Student: The target is a DUF3806 domain-containing protein: MADNRAGEPRAEEMRARAAAFVAHVTARNRLPLDYSERSLRVVDFMVDGLRKGGADPDRARGTLVALGAYAGEVLVRRAGAVWVDCDASQRTCFGQPVAVRMPDGRVWNPLGKVRNRFETGAPEESLQLFYLRLHGRARRVAA

The starting minibinder is: SVEEIKKILKMDPEDRIEYFSDIVKKMSEEERKELLKEVKKLAKSNKKYKKEIRLMIFQLEVIIGQ

Structure prediction before any mutation:
Amino acid sequence: MADNRAGEPRAEEMRARAAAFVAHVTARNRLPLDYSERSLRVVDFMVDGLRKGGADPDRARGTLVALGAYAGEVLVRRAGAVWVDCDASQRTCFGQPVAVRMPDGRVWNPLGKVRNRFETGAPEESLQLFYLRLHGRARRVAA
Amino acid sequence: SVEEIKKILKMDPEDRIEYFSDIVKKMSEEERKELLKEVKKLAKSNKKYKKEIRLMIFQLEVIIGQ
């Protein structure tokens, strides 16, 4: 996984982090992470497996950040989102250094969504549903 | 065991994750490494459940730290 100790994630790095993760799982696992809505179901399964399998949070942290980067990058590529660095208020609210801004100007927290699903297992913390709800909003705004 | 994994592969996705994860959670690190070898072997021979087996491998690799 990428070396998170070199510094906290920055918005300008997130596309590269998502691409590195896709390359890694393609090479090692042949899993189809093609930035599609359907692939976010795979992300949900990956997070669930790590949670239920008792993954050490420190050992899994890099993978969880990468999954969040991937989910956010799906929104960038398919729903018109842009990566942004969080300001102080947003960092307090999200507990994360980066977020995505949707075309309507609202800011959302894919890294936090992955963390929440890993920590709670709550069905509403689905990356697939997160995308679908935000993608629907993006289409209405663009129309 | 491999036989247990084959039964799990036939389950619905949520049940598959639950049962496989429970097995992994109860294993020692050495048992997890041995299971990873067996699941990789199964990936080469099983054409029906390719994606499911690949997800199991991903899960084990992260949990083991490989």

Tutor: The structures and binding effects here, however plausible, are all computed rather than measured.

Student: The first candidate has I17R and F58M. In the binder, I17 rests on target F45 and D48, while F58 sits among target F21, V25, N29, M46 and T63. Does the pair tend to improve or spoil binding?

Tutor: It is predicted to spoil it badly, leaving no reliable bound arrangement. Arginine puts charge beside an aromatic ring, and methionine gives up a broad, flat surface. Either could be responsible.

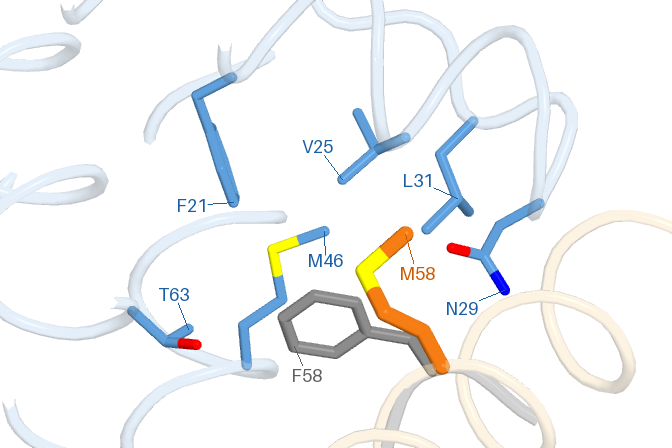
F58M is overlaid on the earlier pose near target F21, V25 and M46, with the old side chain gray, the new one orange and target residues blue. These views use one predicted model apiece and draw its polar contacts as dashes; only those that persist from model to model count as bonds in the text.

Student: Q59, in the binder's fourth helix, lies against target G49 and hydrogen-bonds to its backbone. True or false: Q59T changes binding very little.

Tutor: False; predicted binding deteriorates. Threonine still touches G49 but loses the hydrogen bond, probably because it is too short.

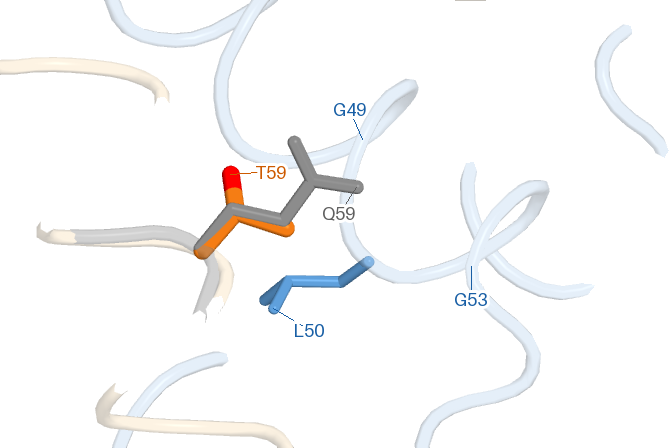
Q59T is shown with target G49, L50 and G53.

Student: R54, on the same helix, leans on target R30 and L31 and hydrogen-bonds to the R30 backbone, despite the nearby like charge. Does R54K help or hurt?

Tutor: It hurts the prediction greatly. Lysine touches target N29, R30 and L31 but lacks the hydrogen bond. Binder F58 also trades target N29 for L50, and binder E61 loses its hydrogen bond to N29. Arginine's guanidinium group seems to anchor this region in a way charge alone cannot.

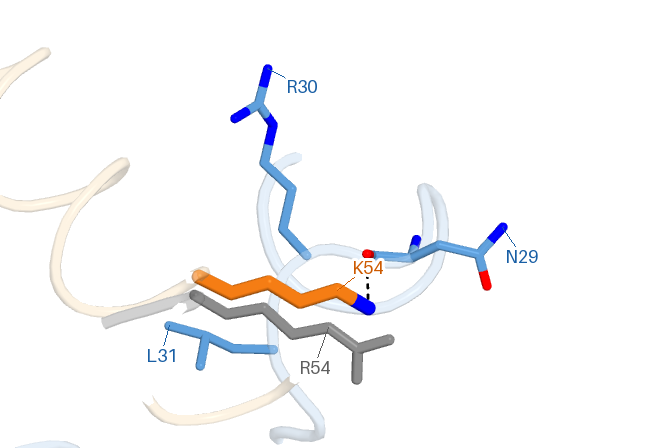
R54K is shown with target N29, R30 and L31.

Student: What does F58Y do to binding, in that largely nonpolar pocket around target F21, V25 and M46?

Tutor: Modelled binding becomes much weaker. Tyrosine keeps target V25, M46 and T63 and adds L31, but loses F21 and N29. Its hydroxyl may be costly to bury there.

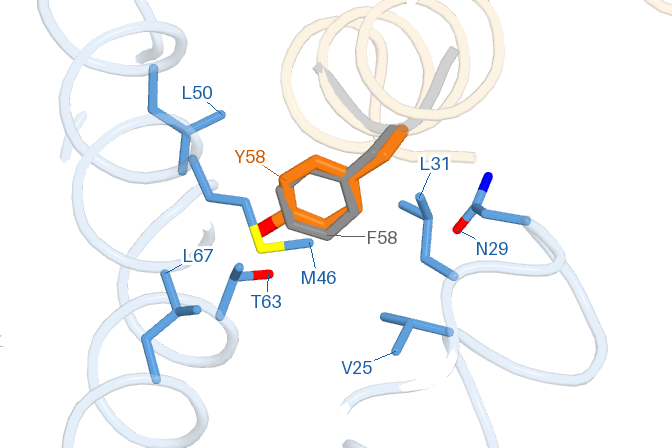
F58Y is shown with target V25, N29, L31, M46 and T63.

Student: In the binder's second helix, E14 forms a salt bridge with target R41, and K25 touches target G53. True or false: E14P with K25I makes little difference.

Tutor: False; predicted binding falls sharply, and the binder's placement becomes uncertain. Proline removes the charge and may disturb the helix, though I can't separate its effect from the isoleucine's.

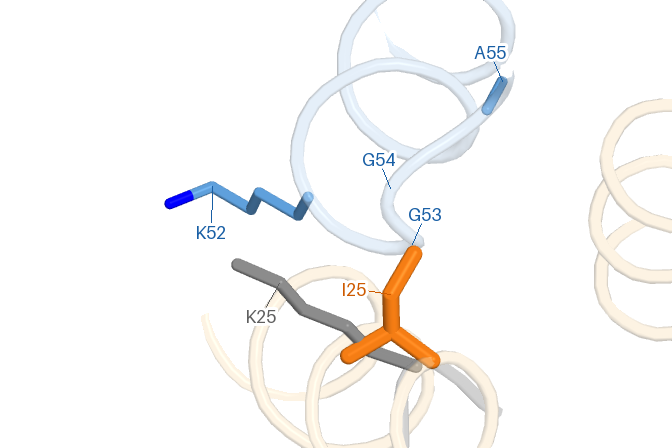
K25I is overlaid on the earlier pose beside target K52, G53 and G54.

Student: R54E and Q59F replace the side chains bonded to the backbones of target R30 and G49. Do they help or hurt?

Tutor: They are expected to hurt severely, and no convincing complex emerges. Glutamate might seem a match for R30's charge, but neither new side chain can donate the original hydrogen bond, which may matter more.

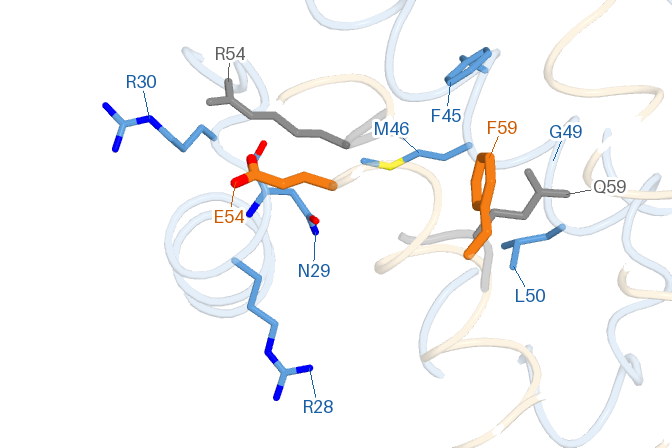
R54E and Q59F are shown with target R30, F45, M46 and G49.

Student: Binder K51, in the fourth helix, only grazes target L31. Is K51F likely to improve or spoil binding?

Tutor: It is predicted to improve it, and this becomes the working design. The ring settles against target L31, P32, V42 and F45, apparently covering a hydrophobic patch that lysine leaves unused. The gain comes even though binder E14 loses its salt bridge with target R41 and binder K40 approaches the like-charged target R28.

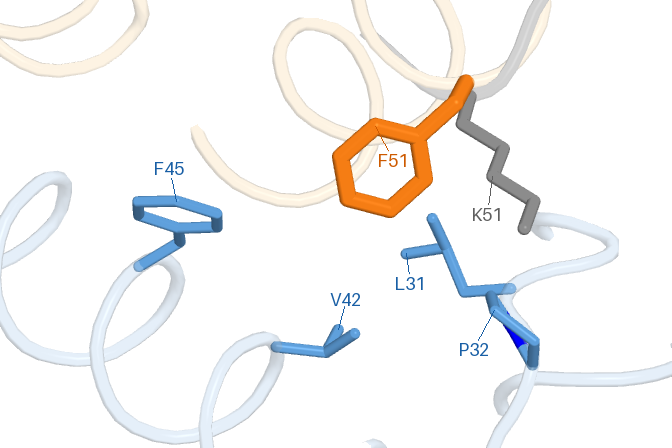
K51F is shown with target L31, P32, V42 and F45.

Student: Binder F58 now touches target L31 too, and binder I64 makes a backbone hydrogen bond with target R59. True or false: F58E plus I64A leaves binding much as it is.

Tutor: False; computed binding is far poorer, with no dependable binding mode. Burying a carboxylate in the nonpolar pocket is the likelier problem, although the alanine may contribute.

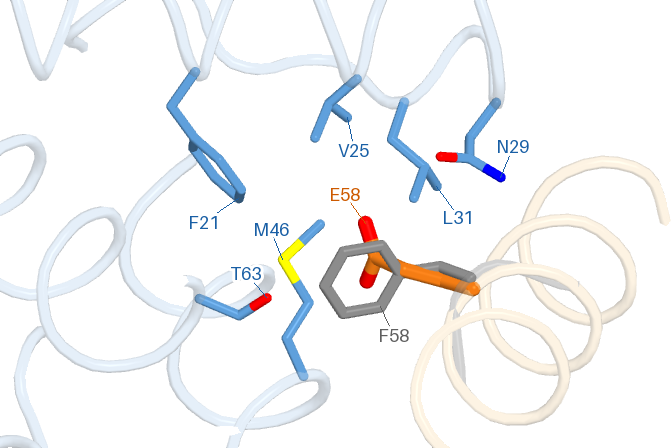
F58E is overlaid on the earlier pose among target F21, V25, L31 and M46.

Student: Binder E18, in the second helix, forms a salt bridge with target K52, and Q59 still bonds to target G49. Do E18K and Q59M help or hurt?

Tutor: Together they hurt considerably in the model. K18 finds no lasting partner, perhaps being repelled by K52. M59 touches G49 but, like threonine, makes no hydrogen bond.

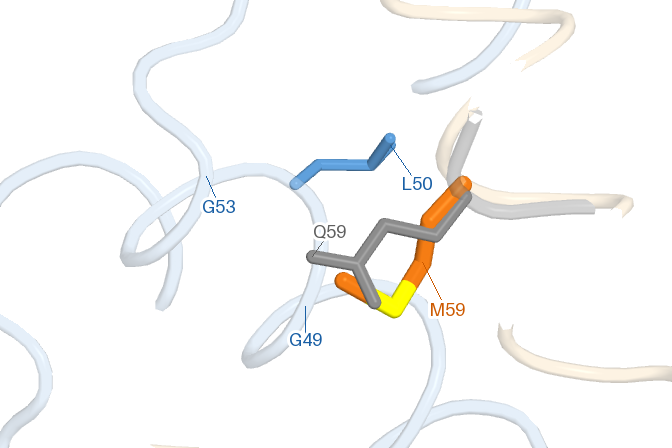
Q59M is shown with target G49, L50 and G53.

Student: Next, F58Y in the pocket comes with Q66E at the binder's tail, where Q66 just brushes target R28. Which way does binding tend to go?

Tutor: It is predicted to drop a long way. E66 gains a backbone hydrogen bond with R28, but Y58 again loses target F21. Since F58Y is damaging alone, it is the main suspect.

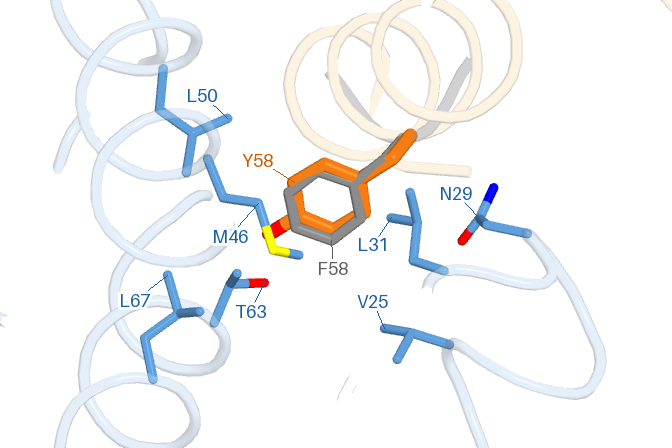
F58Y is shown with target V25, L31, M46 and T63.

Student: Binder E61 has a salt bridge with target R28 and a hydrogen bond to target N29, while Q66 skims R28. True or false: E61S with Q66R has little effect.

Tutor: False; expected binding deteriorates markedly. Serine holds neither partner, and R66 hardly meets R28. Removing an acid and adding a base beside a target arginine probably makes a poor charge match.

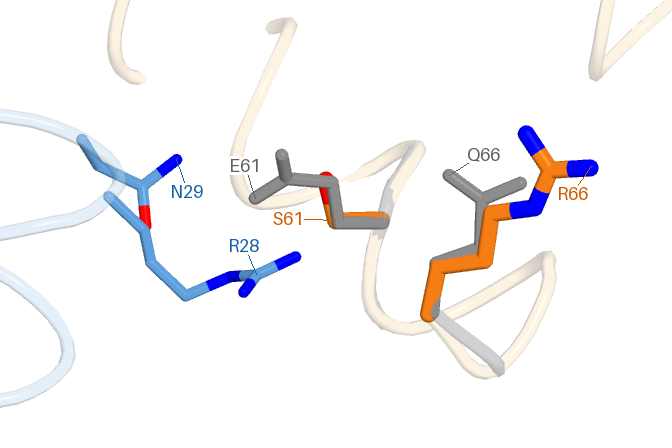
E61S and Q66R are shown with target R28 and N29.

Student: E18F replaces the partner of target K52, and G65Q changes a tail residue that scarcely reaches target R59. Help or hurt?

Tutor: They hurt heavily, by prediction. F18 only skims K52, and Q65 has no stable contact. Binder Q66 moves to target A55, D56 and R59, while binder E29 loses its salt bridge with R59, and binder F58 and V62 lose target T63 and A60, respectively. The tail's rearrangement may loosen neighboring packing.

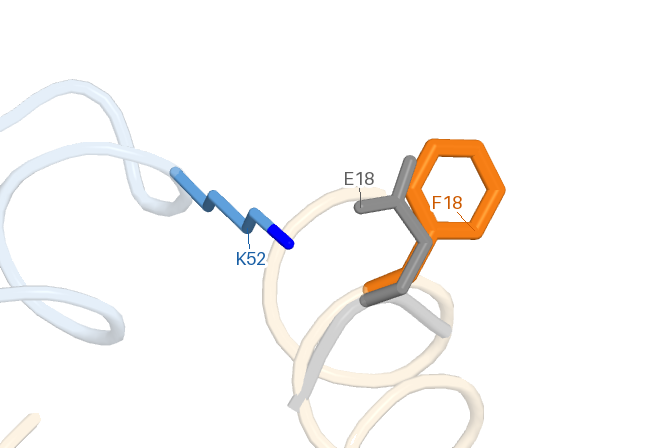
E18F is shown with target K52.

Student: Binder L55 sits against target L31 and F45, a helical turn from F58 in its pocket. Does L55I with F58Y improve or spoil binding?

Tutor: It is predicted to spoil it severely, and the model can't place the binder with assurance. Tyrosine could account for that, so we learn little about isoleucine.

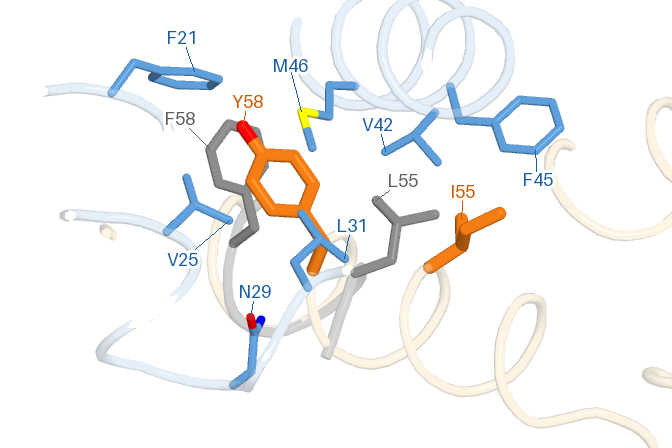
L55I and F58Y are shown with target F21, L31, F45 and M46.

Student: Binder I57 lightly touches target N29, and I64 has its backbone bond with target R59. True or false: I57Q and I64K hardly alter binding.

Tutor: False; modelled binding is much worse. Q57 hydrogen-bonds to the target R28 backbone, but K64 loses hold of R59. Binder Q66 shifts to target A55 and D56, binder E29 loses its salt bridge, and binder V62 leaves target A60 and T63. The new bonds apparently can't repay those losses.

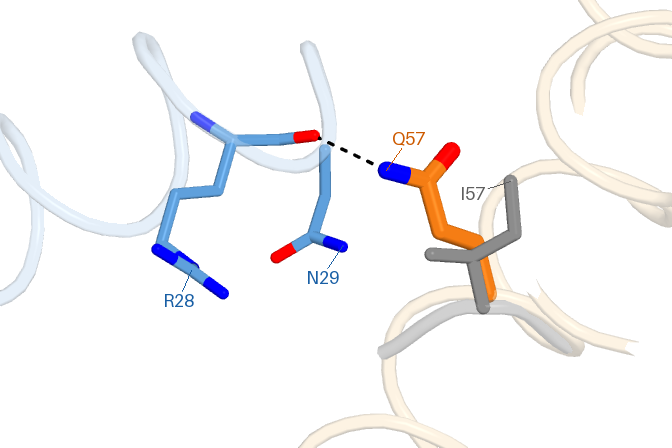
I57Q is shown with target R28 and N29.

Student: Binder E18 pairs with target K52, and E29, in the third helix, with target R59. Do E18G and E29S help or hurt?

Tutor: They hurt predicted binding a great deal. Both salt bridges disappear, and binder F58 slips off target V25. Lost attraction or a more flexible helix could explain it, but neither mutation is isolated.

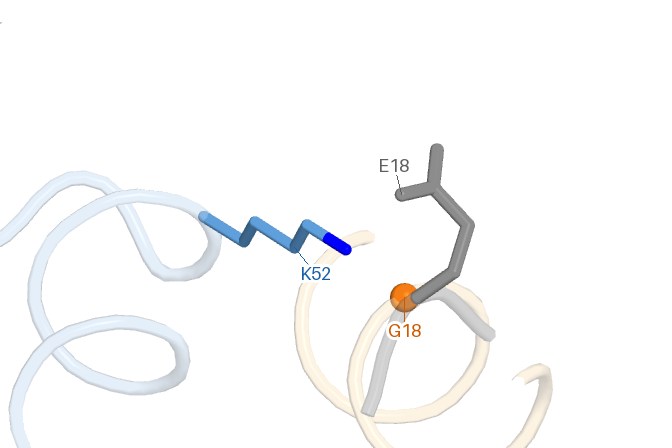
E18G is shown with target K52.

Student: Binder S21, in the second helix, rests on target K52, and Q66 has only its faint contact with target R28. Do S21G and Q66V tend to improve or spoil binding?

Tutor: They are predicted to improve it, so both join K51F in the working design. G21 lightly touches target K52 and G53, and V66 makes a backbone hydrogen bond with R28. Binder I17 gains K52, binder K25 gains target G54, and binder K40 moves away from R28, though binder E18 loses its salt bridge. Glycine may let the helix sit closer, but the credit belongs to the pair.

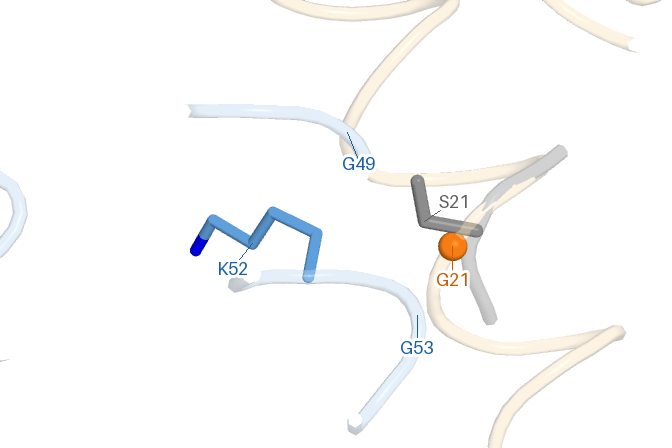
S21G is shown with target G49, K52 and G53.

Student: Binder E18 now barely reaches target K52, and F58 still fills its pocket. True or false: E18D with F58W changes binding very little.

Tutor: True, as computed, so the working design stays. D18 forms a salt bridge with K52. W58 keeps target N29, L31, M46 and T63, trading F21 and V25 for L50. The pocket seems able to take a larger ring, suggesting that tyrosine's trouble isn't size, although opposing effects could cancel here.

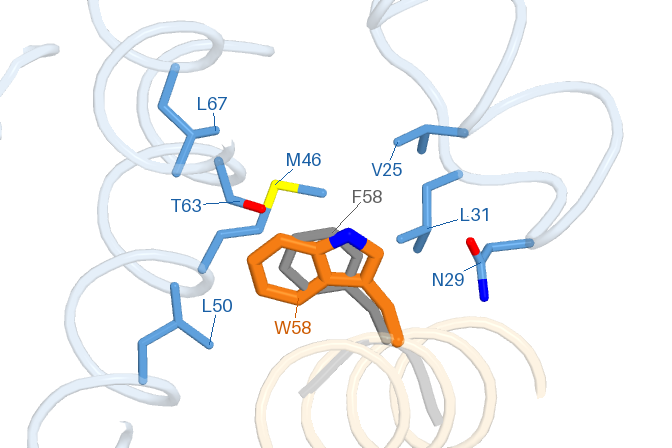
F58W is shown with target N29, L31, M46, L50 and T63.

Student: Which design is best overall?

Tutor: The one with K51F, S21G and Q66V, predicted to bind far better than the start: SVEEIKKILKMDPEDRIEYFGDIVKKMSEEERKELLKEVKKLAKSNKKYKFEIRLMIFQLEVIIGV

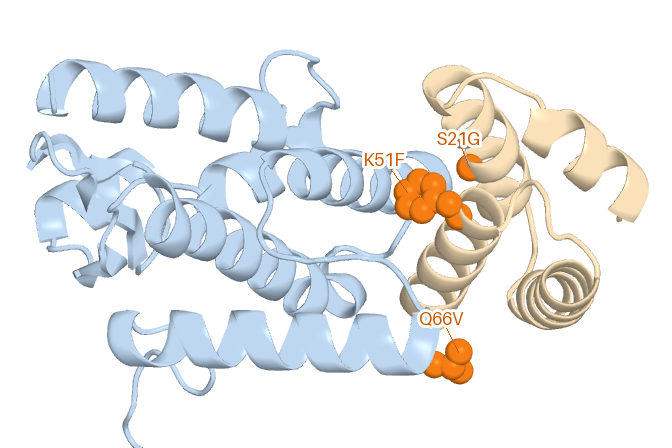
The final complex shows the target in pale blue, the binder in pale orange and the changed side chains as orange spheres.

Student: What does this target want from a binder?

Tutor: The predictions favor a hydrophobic face on the fourth helix: F51 over target L31, P32, V42 and F45, L55 beside it, phenylalanine at 58 in the pocket around target F21, V25 and M46, and V62 against target L50, A60 and T63. Tryptophan at 58 appears tolerable alongside D18.

Around that face, they favor precise polar partners: binder R54 and Q59 for the backbones of target R30 and G49, binder E61 for target R28 and N29, and backbone bonds from binder I63 and I64 to target R59. In the second helix, P13 and I17 cover target F45, and G21 is favored together with V66 in the tail.

They disfavor tyrosine and probably charge at 58, replacements that drop the hydrogen bonds at 54 or 59, and changes that pull binder V62 from its packing. The salt bridges from binder E14 and E18 look less essential, since each disappears in a candidate with better predicted binding.